# Side-chain recognition between a minibinder and a histidine triad protein

The target was a histidine triad protein from the Parcubacteria group.

Target sequence: MCIFCSIASGETPAHRLYEDEKTLAFLEIDPSSPGHTMVIPQKHVEDFMDLDGNLMSAVMETVQKVAGMIEKGLGADNFTIGVNSGKIVGRHVEHVHVHIIPRFPDDGGHYIQGVVKRPVQDTLEEIREKITKHGN

Starting minibinder: NPYDKYVSSEMKYVAAYLIKKYGDDEVLKKYDKLLHKFRGKKGLTFKQLLEFLKKNLSEENYKIAKKELEKFL

Predicted starting complex, target first:
Amino acid sequence: MCIFCSIASGETPAHRLYEDEKTLAFLEIDPSSPGHTMVIPQKHVEDFMDLDGNLMSAVMETVQKVAGMIEKGLGADNFTIGVNSGKIVGRHVEHVHVHIIPRFPDDGGHYIQGVVKRPVQDTLEEIREKITKHGN
Amino acid sequence: NPYDKYVSSEMKYVAAYLIKKYGDDEVLKKYDKLLHKFRGKKGLTFKQLLEFLKKNLSEENYKIAKKELEKFL
């Protein structure tokens, strides 16, 4: 059972903010800040890398719309918006979910680039070559 | 002891599902208040979640819900 599919179908209760044919937004049950929201595709897609372009666009449009709703309702106009992709990054539910995390002065949070600190030994040109040599 | 561990967000949603299925809307309202009580603290333990379910579901439905939740430990 995918618990986010169950939320989408209405079998599992959630505090819904917005929905349309392709997408759903609901409040995170363990919020990092007031208004912390999840945006998901209605259909089951396991990872960000599996989204097709039309569904990806629909999800991100809902993210933008819902961030605007949070701004109007809570006065919050700063956000960290992101997706964990892959198996090792702390994803507990294998259904794509985009976080909208409202940010506040003195909220104790960090920059998005501060999530990971892994030393980079190769030069940037060496890394660029490894990434781009297999084409586009 | 796994019963002393804090419940995950996933387990909290699964518990909401089980309460809707085996309880009623009144139990759901009490559950929402329970979650609010523990928000901003260390959190809700699995033992505390089970105590809540035991008090608010029939004995038969509690045993079913407990068994389902233990799959997420």
């Amino acid at each position: 059972m995918c618990i986010f599919c169950s939320i989408a179908s209405g079998e599992t209760p959630a505090h819904r903010l917005y929905e349309d044919e392709k997408t759903l937004a609901f409040l995170e049950i363990d919020p990092s800040s007031p208004g912390h929201t999840m945006v998901i595709p209605q259909k089951h897609v396991e990872d960000f890398m599996d989204l097709d372009g039309n569904l990806m666009s629909a999800v991100m449009e809902t993210v933008q719309k819902v961030a605007g709703m949070i701004e109007k309702g809570l006065g919050a106009d700063n956000f960290t918006i992101g997706v964990n992709s892959g198996k090792i990054v702390g994803r507990h539910v294998e259904h794509v979910h985009v976080h909208i995390i409202p940010r506040f002065p003195d909220d104790g949070g960090h920059y998005i680039q501060g999530v990971v600190k892994r030393p980079v030994q190769d030069t940037l040109e060496e890394i660029r070559e490894k990434i781009t040599k297999h084409g586009n | 002891n796994p019963y002393d561990k804090y419940v995950s967000s996933e387990m909290k949603y699964v518990a909401a599902y089980l309460i809707k299925k085996y309880g009623d809307d009144e139990v759901l309202k009490k559950y929402d208040k329970l979650l609010h009580k523990f928000r901003g603290k260390k959190g809700l333990t699995f033992k505390q979640l089970l105590e809540f379910l035991k008090k608010n579901l029939s004995e038969e439905n509690y045993k079913i819900a407990k068994k389902e939740l233990e799959k997420f430990l």

All structures and changes in binding described here were computed, and none was measured.

## The first helix and the target's hydrophobic patch

Following E10D, Y13Q and Y17I, made together in the binder's first helix, predicted binding was greatly reduced. In the parent sequence, Glu10 lay against the target's Val93, and Tyr17 against its Met1, Glu11 and Thr12. Tyr13 nestled among the target's Ile3, Phe4, Ile7, Phe26 and Ile29, with hydrogen bonds to the backbone of Leu27 and Ile29. The variant could not be placed reliably on the target. Loss of the ring at position 13 was a plausible cause, although the substitutions could not be separated here.

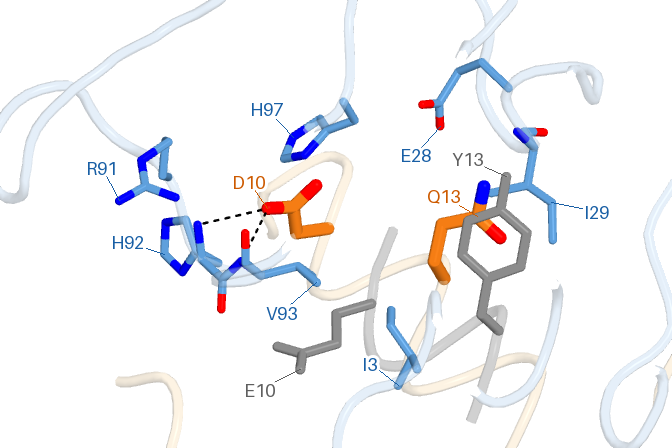
Y13Q and E10D near the target's Ile3, Ile29 and Val93, with old side chains in gray, new ones in orange and target residues in blue. Only one of the repeated predictions is pictured each time, with dashes for its possible hydrogen bonds; the text counts only contacts that most of the models share.

Y13L alone appeared to impair binding severely in the model, which found no dependable bound arrangement. Leucine is hydrophobic, but it has neither the broad ring nor the hydroxyl of tyrosine. Hydrophobicity alone was apparently insufficient for this patch.

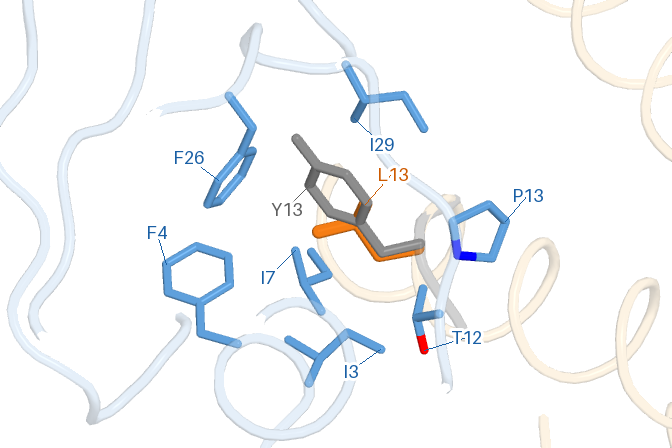
Y13L among the target's Ile3, Phe4, Ile7, Phe26 and Ile29.

For Y17F, the prediction was that binding held. Phenylalanine reproduced the tyrosine's contacts with the target's Met1, Glu11 and Thr12, suggesting that the hydroxyl contributed little. With no clear gain, the starting design remained the parent sequence.

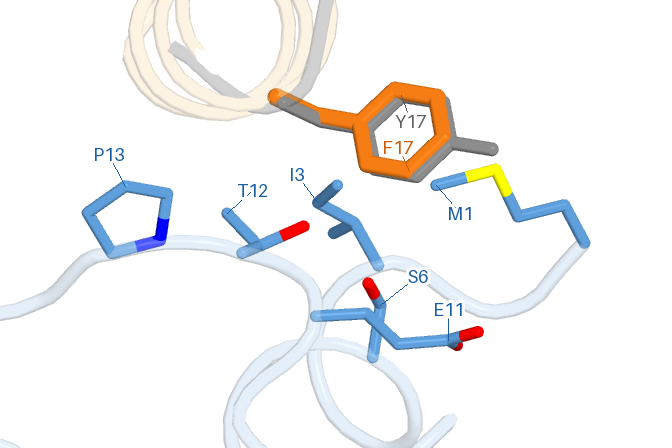
Y17F beside the target's Met1, Glu11 and Thr12.

## Around the target's Pro31, Ile29 and Pro13

R39L, in the binder's second helix, left predicted binding essentially unchanged and was not kept. Arginine and leucine both rested on the target's Pro31, a nonpolar contact that presumably required no charge.

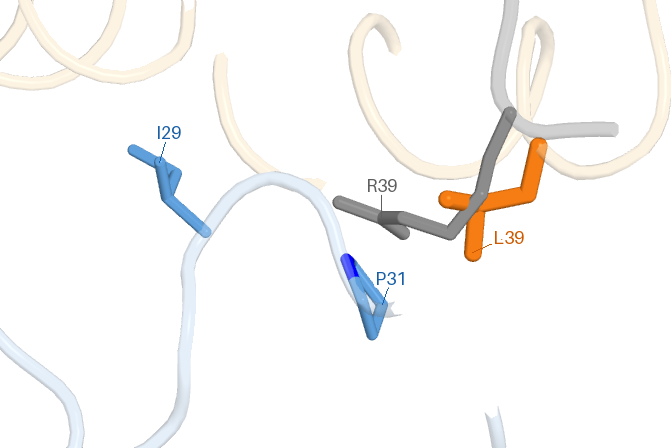
R39L beside the target's Ile29 and Pro31.

Following E10Y, Y13E and V14G, computed binding was sharply reduced, and the binder's position became uncertain. This variant put a carboxylate where Tyr13 had met hydrophobic residues, enlarged the side chain facing the target's Val93, and replaced the valine touching its Ile3 with glycine, which tends to destabilize helices. Any of these could have contributed.

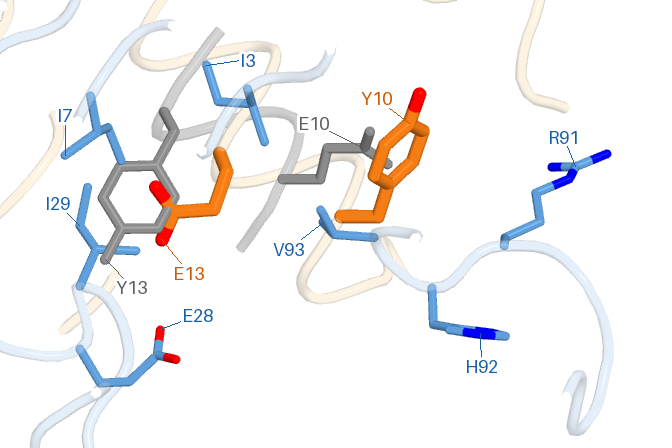
Y13E and E10Y near the target's Ile3, Ile7, Ile29 and Val93.

A16F appeared to weaken predicted binding drastically. The binder's Ala16 had sat against the target's Pro13, and with phenylalanine there no trustworthy complex emerged. A large, rigid ring probably did not fit the space occupied by a methyl group.

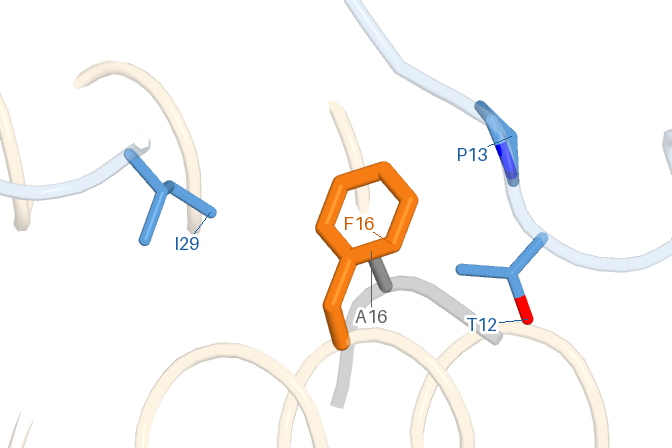
A16F near the target's Thr12, Pro13 and Ile29.

With A16I at the same position, modelled binding held. Isoleucine kept the contact with the target's Pro13 and reached Thr12 and Ile29 as well. However, the binder's Leu28 lost touch with Pro13, and its Lys20 lost a hydrogen bond to the backbone of the target's Gly10. Moderate bulk seemed to trade one set of contacts for another, and alanine was retained.

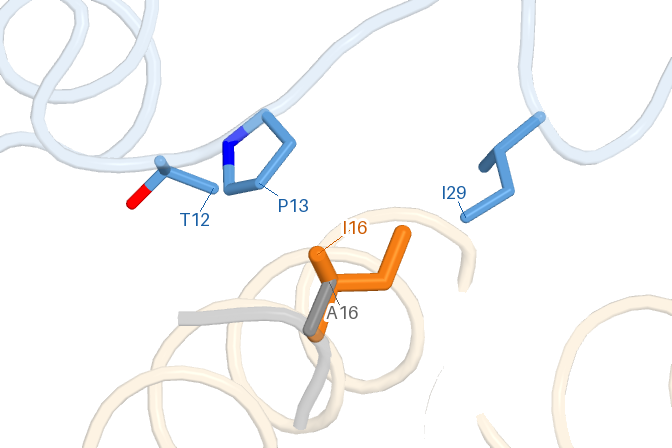
A16I against the target's Thr12, Pro13 and Ile29.

## Polar and aromatic contacts of the first helix

K12I weakened predicted binding. The binder's Lys12 had lain against the target's Ile29 and Asp30 and formed a salt bridge with the aspartate. Isoleucine touched the same residues but could not pair with the carboxylate, so the lost charge was the likely explanation.

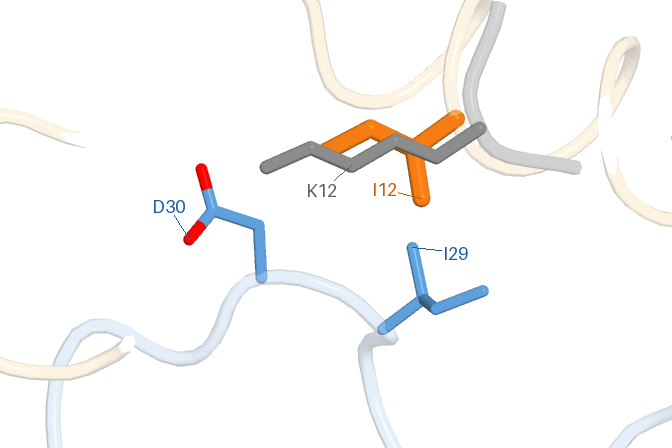
K12I beside the target's Ile29 and Asp30.

Following K20E, binding was predicted to be reduced. Glutamate still touched the target's Pro13, but it could not donate the hydrogen bond that lysine had made to the backbone of Gly10. A negative charge near the target's Glu11 may also have been unfavorable. The parent sequence stayed as it was.

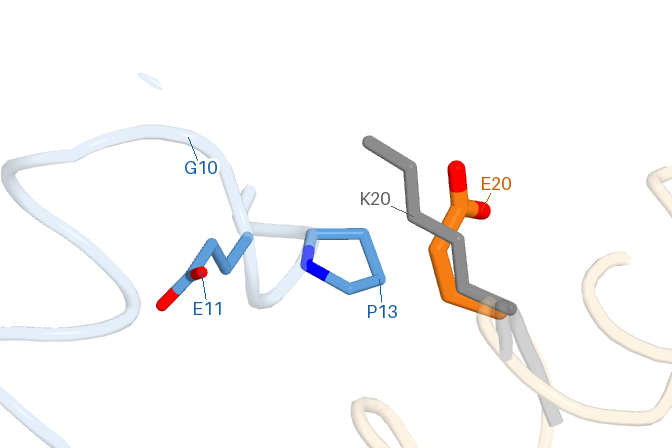
K20E near the target's Gly10, Glu11 and Pro13.

Y13W appeared to improve binding in the calculation, and this variant became the parent sequence. Tryptophan kept the tyrosine's packing against the target's Ile3, Phe4, Ile7, Phe26 and Ile29 and extended it to Ala14 and Glu28. The hydrogen bonds to the backbone of Leu27 and Ile29 disappeared. Taken with the leucine result, this suggested that broad aromatic coverage mattered more here than those bonds.

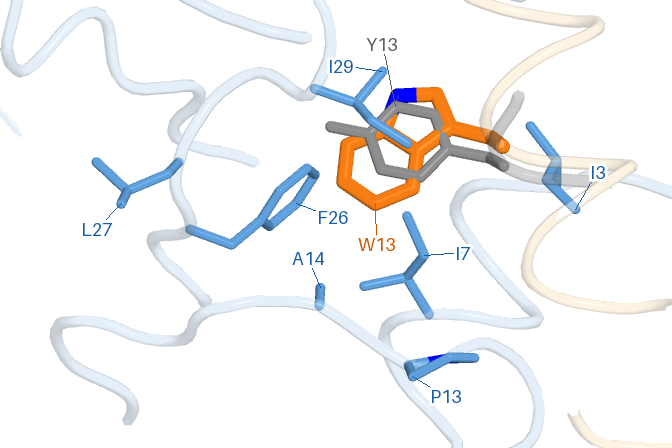
Y13W among the target's Ile3, Ile7, Ala14, Phe26 and Ile29.

## The fourth helix and the rim of the interface

In the case of F72L, in the binder's fourth helix, predicted binding worsened greatly. Phe72 had made no persistent contact with the target, whereas leucine touched the target's His92, and the binder's Glu10 gained contacts with Arg91 and backbone hydrogen bonds to His92 and Val93. Meanwhile, the binder's Lys12, Trp13 and Ala16 lost contact with the target's Ile29, Ala14 and Pro13, respectively. The binder had apparently shifted, perhaps because the phenylalanine supported its fold. The substitution was discarded.

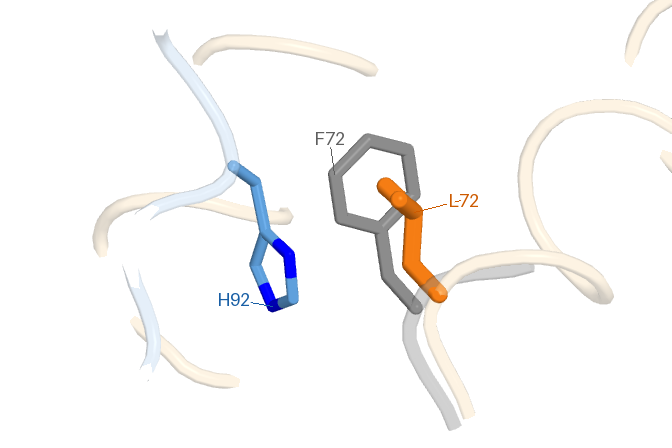
F72L near the target's His92, with the old binder laid onto the new pose.

R39S left computed binding about the same and was not adopted. In this parent sequence, Arg39 touched the target's Pro31 and hydrogen-bonded to the backbone of Ile29, while the short serine made no lasting contact. These peripheral interactions seemed dispensable.

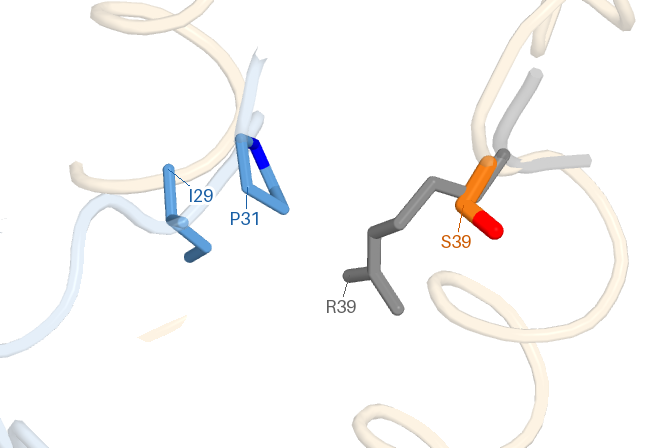
R39S near the target's Ile29 and Pro31.

Following Y17R, predicted binding was essentially unaltered, and tyrosine was retained. Arginine lay along the target's Glu11 and Thr12 but no longer touched Met1. Its long side chain could apparently stand in for a ring at this position.

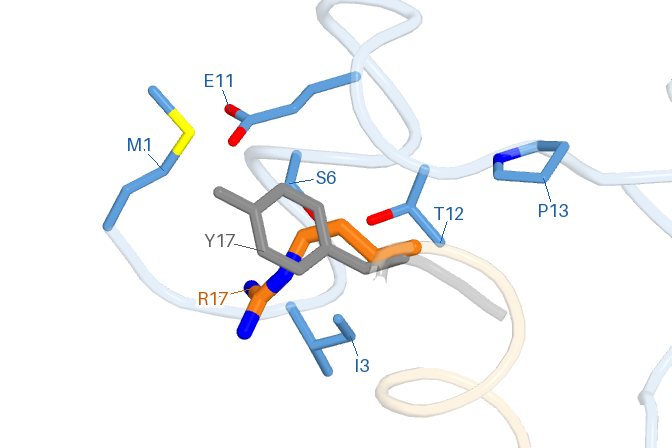
Y17R near the target's Met1, Glu11 and Thr12.

## The target's His15 and Ile3 and the neighboring loops

D32E, in the second helix, appeared to improve modelled binding and was carried forward. Aspartate had only grazed the target's His15, whereas glutamate, longer by a methylene group, formed a hydrogen bond with it. Elsewhere, the binder's Ser8 and Tyr31 gained contact with the target's His92 and Ile29, respectively. The binder's Lys12 exchanged packing on Ile29 for packing on Asp30, and its Ala16 left Pro13. The added reach to the histidine was the simplest explanation for the gain, although these rearrangements may have shared in it.

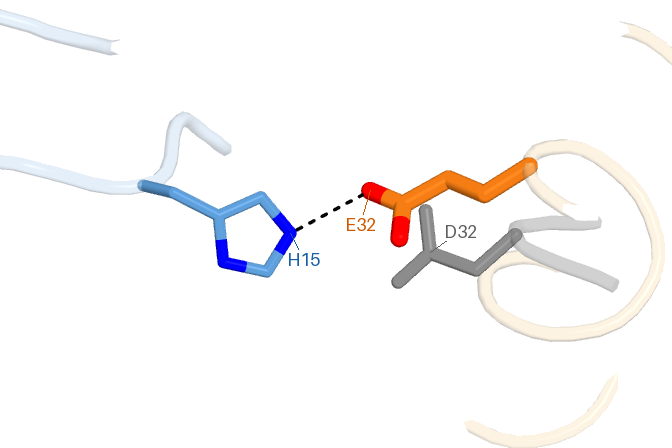
D32E beside the target's His15.

For V14T, the computed result was that binding held. Threonine resembles valine in shape but is more polar, and it made only marginal contact with the target's Ile3, against which valine had packed. The binder's Ser8 also parted from the target's His92. Neither contact seemed important, and the parent sequence was unchanged.

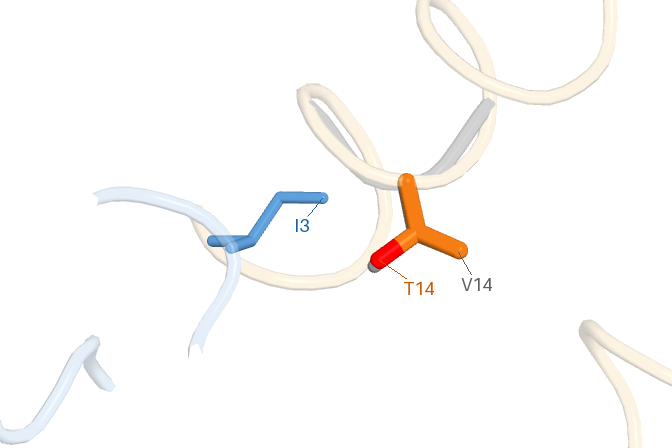
V14T beside the target's Ile3.

V14T combined with K20H and K42G strengthened predicted binding, and all three entered the parent sequence. Thr14 again only brushed the target's Ile3, and the binder's Ser8 again lost His92. Histidine at position 20 rested on the target's Pro13, as did the lysine, which in this background already lacked its hydrogen bond to Gly10. Position 42, in a binder loop, made no sustained target contact as either residue. The contacts therefore did not explain the gain. Since V14T alone had been neutral, K20H, K42G or the combination was presumably responsible.

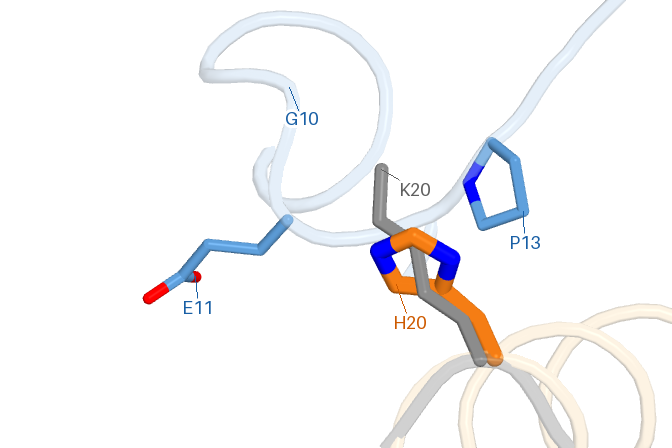
K20H near the target's Gly10, Glu11 and Pro13.

Following E10L, E32A and R39K, predicted binding was greatly reduced. Leu10 kept the contact with the target's Val93 and gained a backbone-to-backbone hydrogen bond with Arg91, but Ala32 lost both the hydrogen bond and the packing with His15. Lys39 preserved the interactions that arginine made with the target's Asp30 in this parent sequence, including a salt bridge, while losing those with Pro31. The binder's His20 gained a hydrogen bond to the backbone of the target's Glu11, but its Trp13, Tyr17 and Leu28 lost contact with Ala14, Glu11 and Pro13, respectively. Losing the His15 interaction was a plausible cause, although no variant isolated it. The substitutions were not kept.

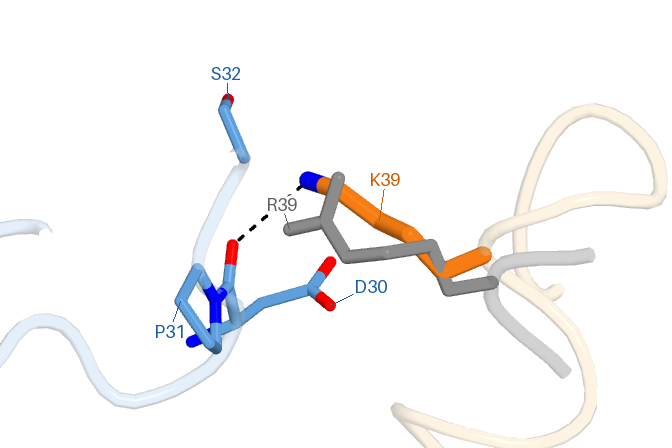
R39K near the target's Asp30, Pro31 and Ser32.

## The interface as a whole

The best design carried Y13W, V14T, K20H, D32E and K42G. It was predicted to bind far better than the starting minibinder, and its interface was modelled with confidence.

Final sequence: NPYDKYVSSEMKWTAAYLIHKYGDDEVLKKYEKLLHKFRGKGGLTFKQLLEFLKKNLSEENYKIAKKELEKFL

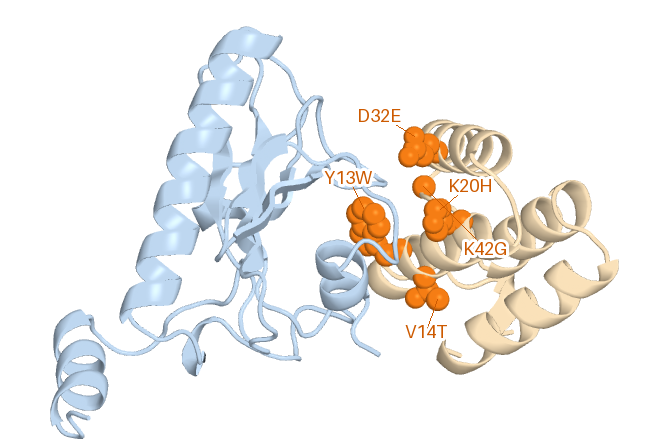
The final complex, with the target in pale blue, the binder in pale orange and the side chains that differ from the start as orange spheres.

The predictions favored a large aromatic residue at binder position 13, with tryptophan the best of those tried, covering the target's Ile3, Phe4, Ile7, Phe26 and Ile29. Around it, they favored lysine at binder position 12 to pair with the target's Asp30, and glutamate at position 32 to reach its His15. The binder's His20 and Leu28 against the target's Pro13, and its Tyr31 and Leu35 against Ile29, extended the modelled interface, although none was tested alone.

Binder positions 14, 17 and 39 tolerated the single substitutions tried, and position 16 accepted alanine or isoleucine. The predictions argued against a nonaromatic residue at 13, a bulky ring at 16, loss of the positive charge at 12, an acidic residue at 20, and replacing the binder's Phe72 with leucine, even though that ring made no lasting contact with the target.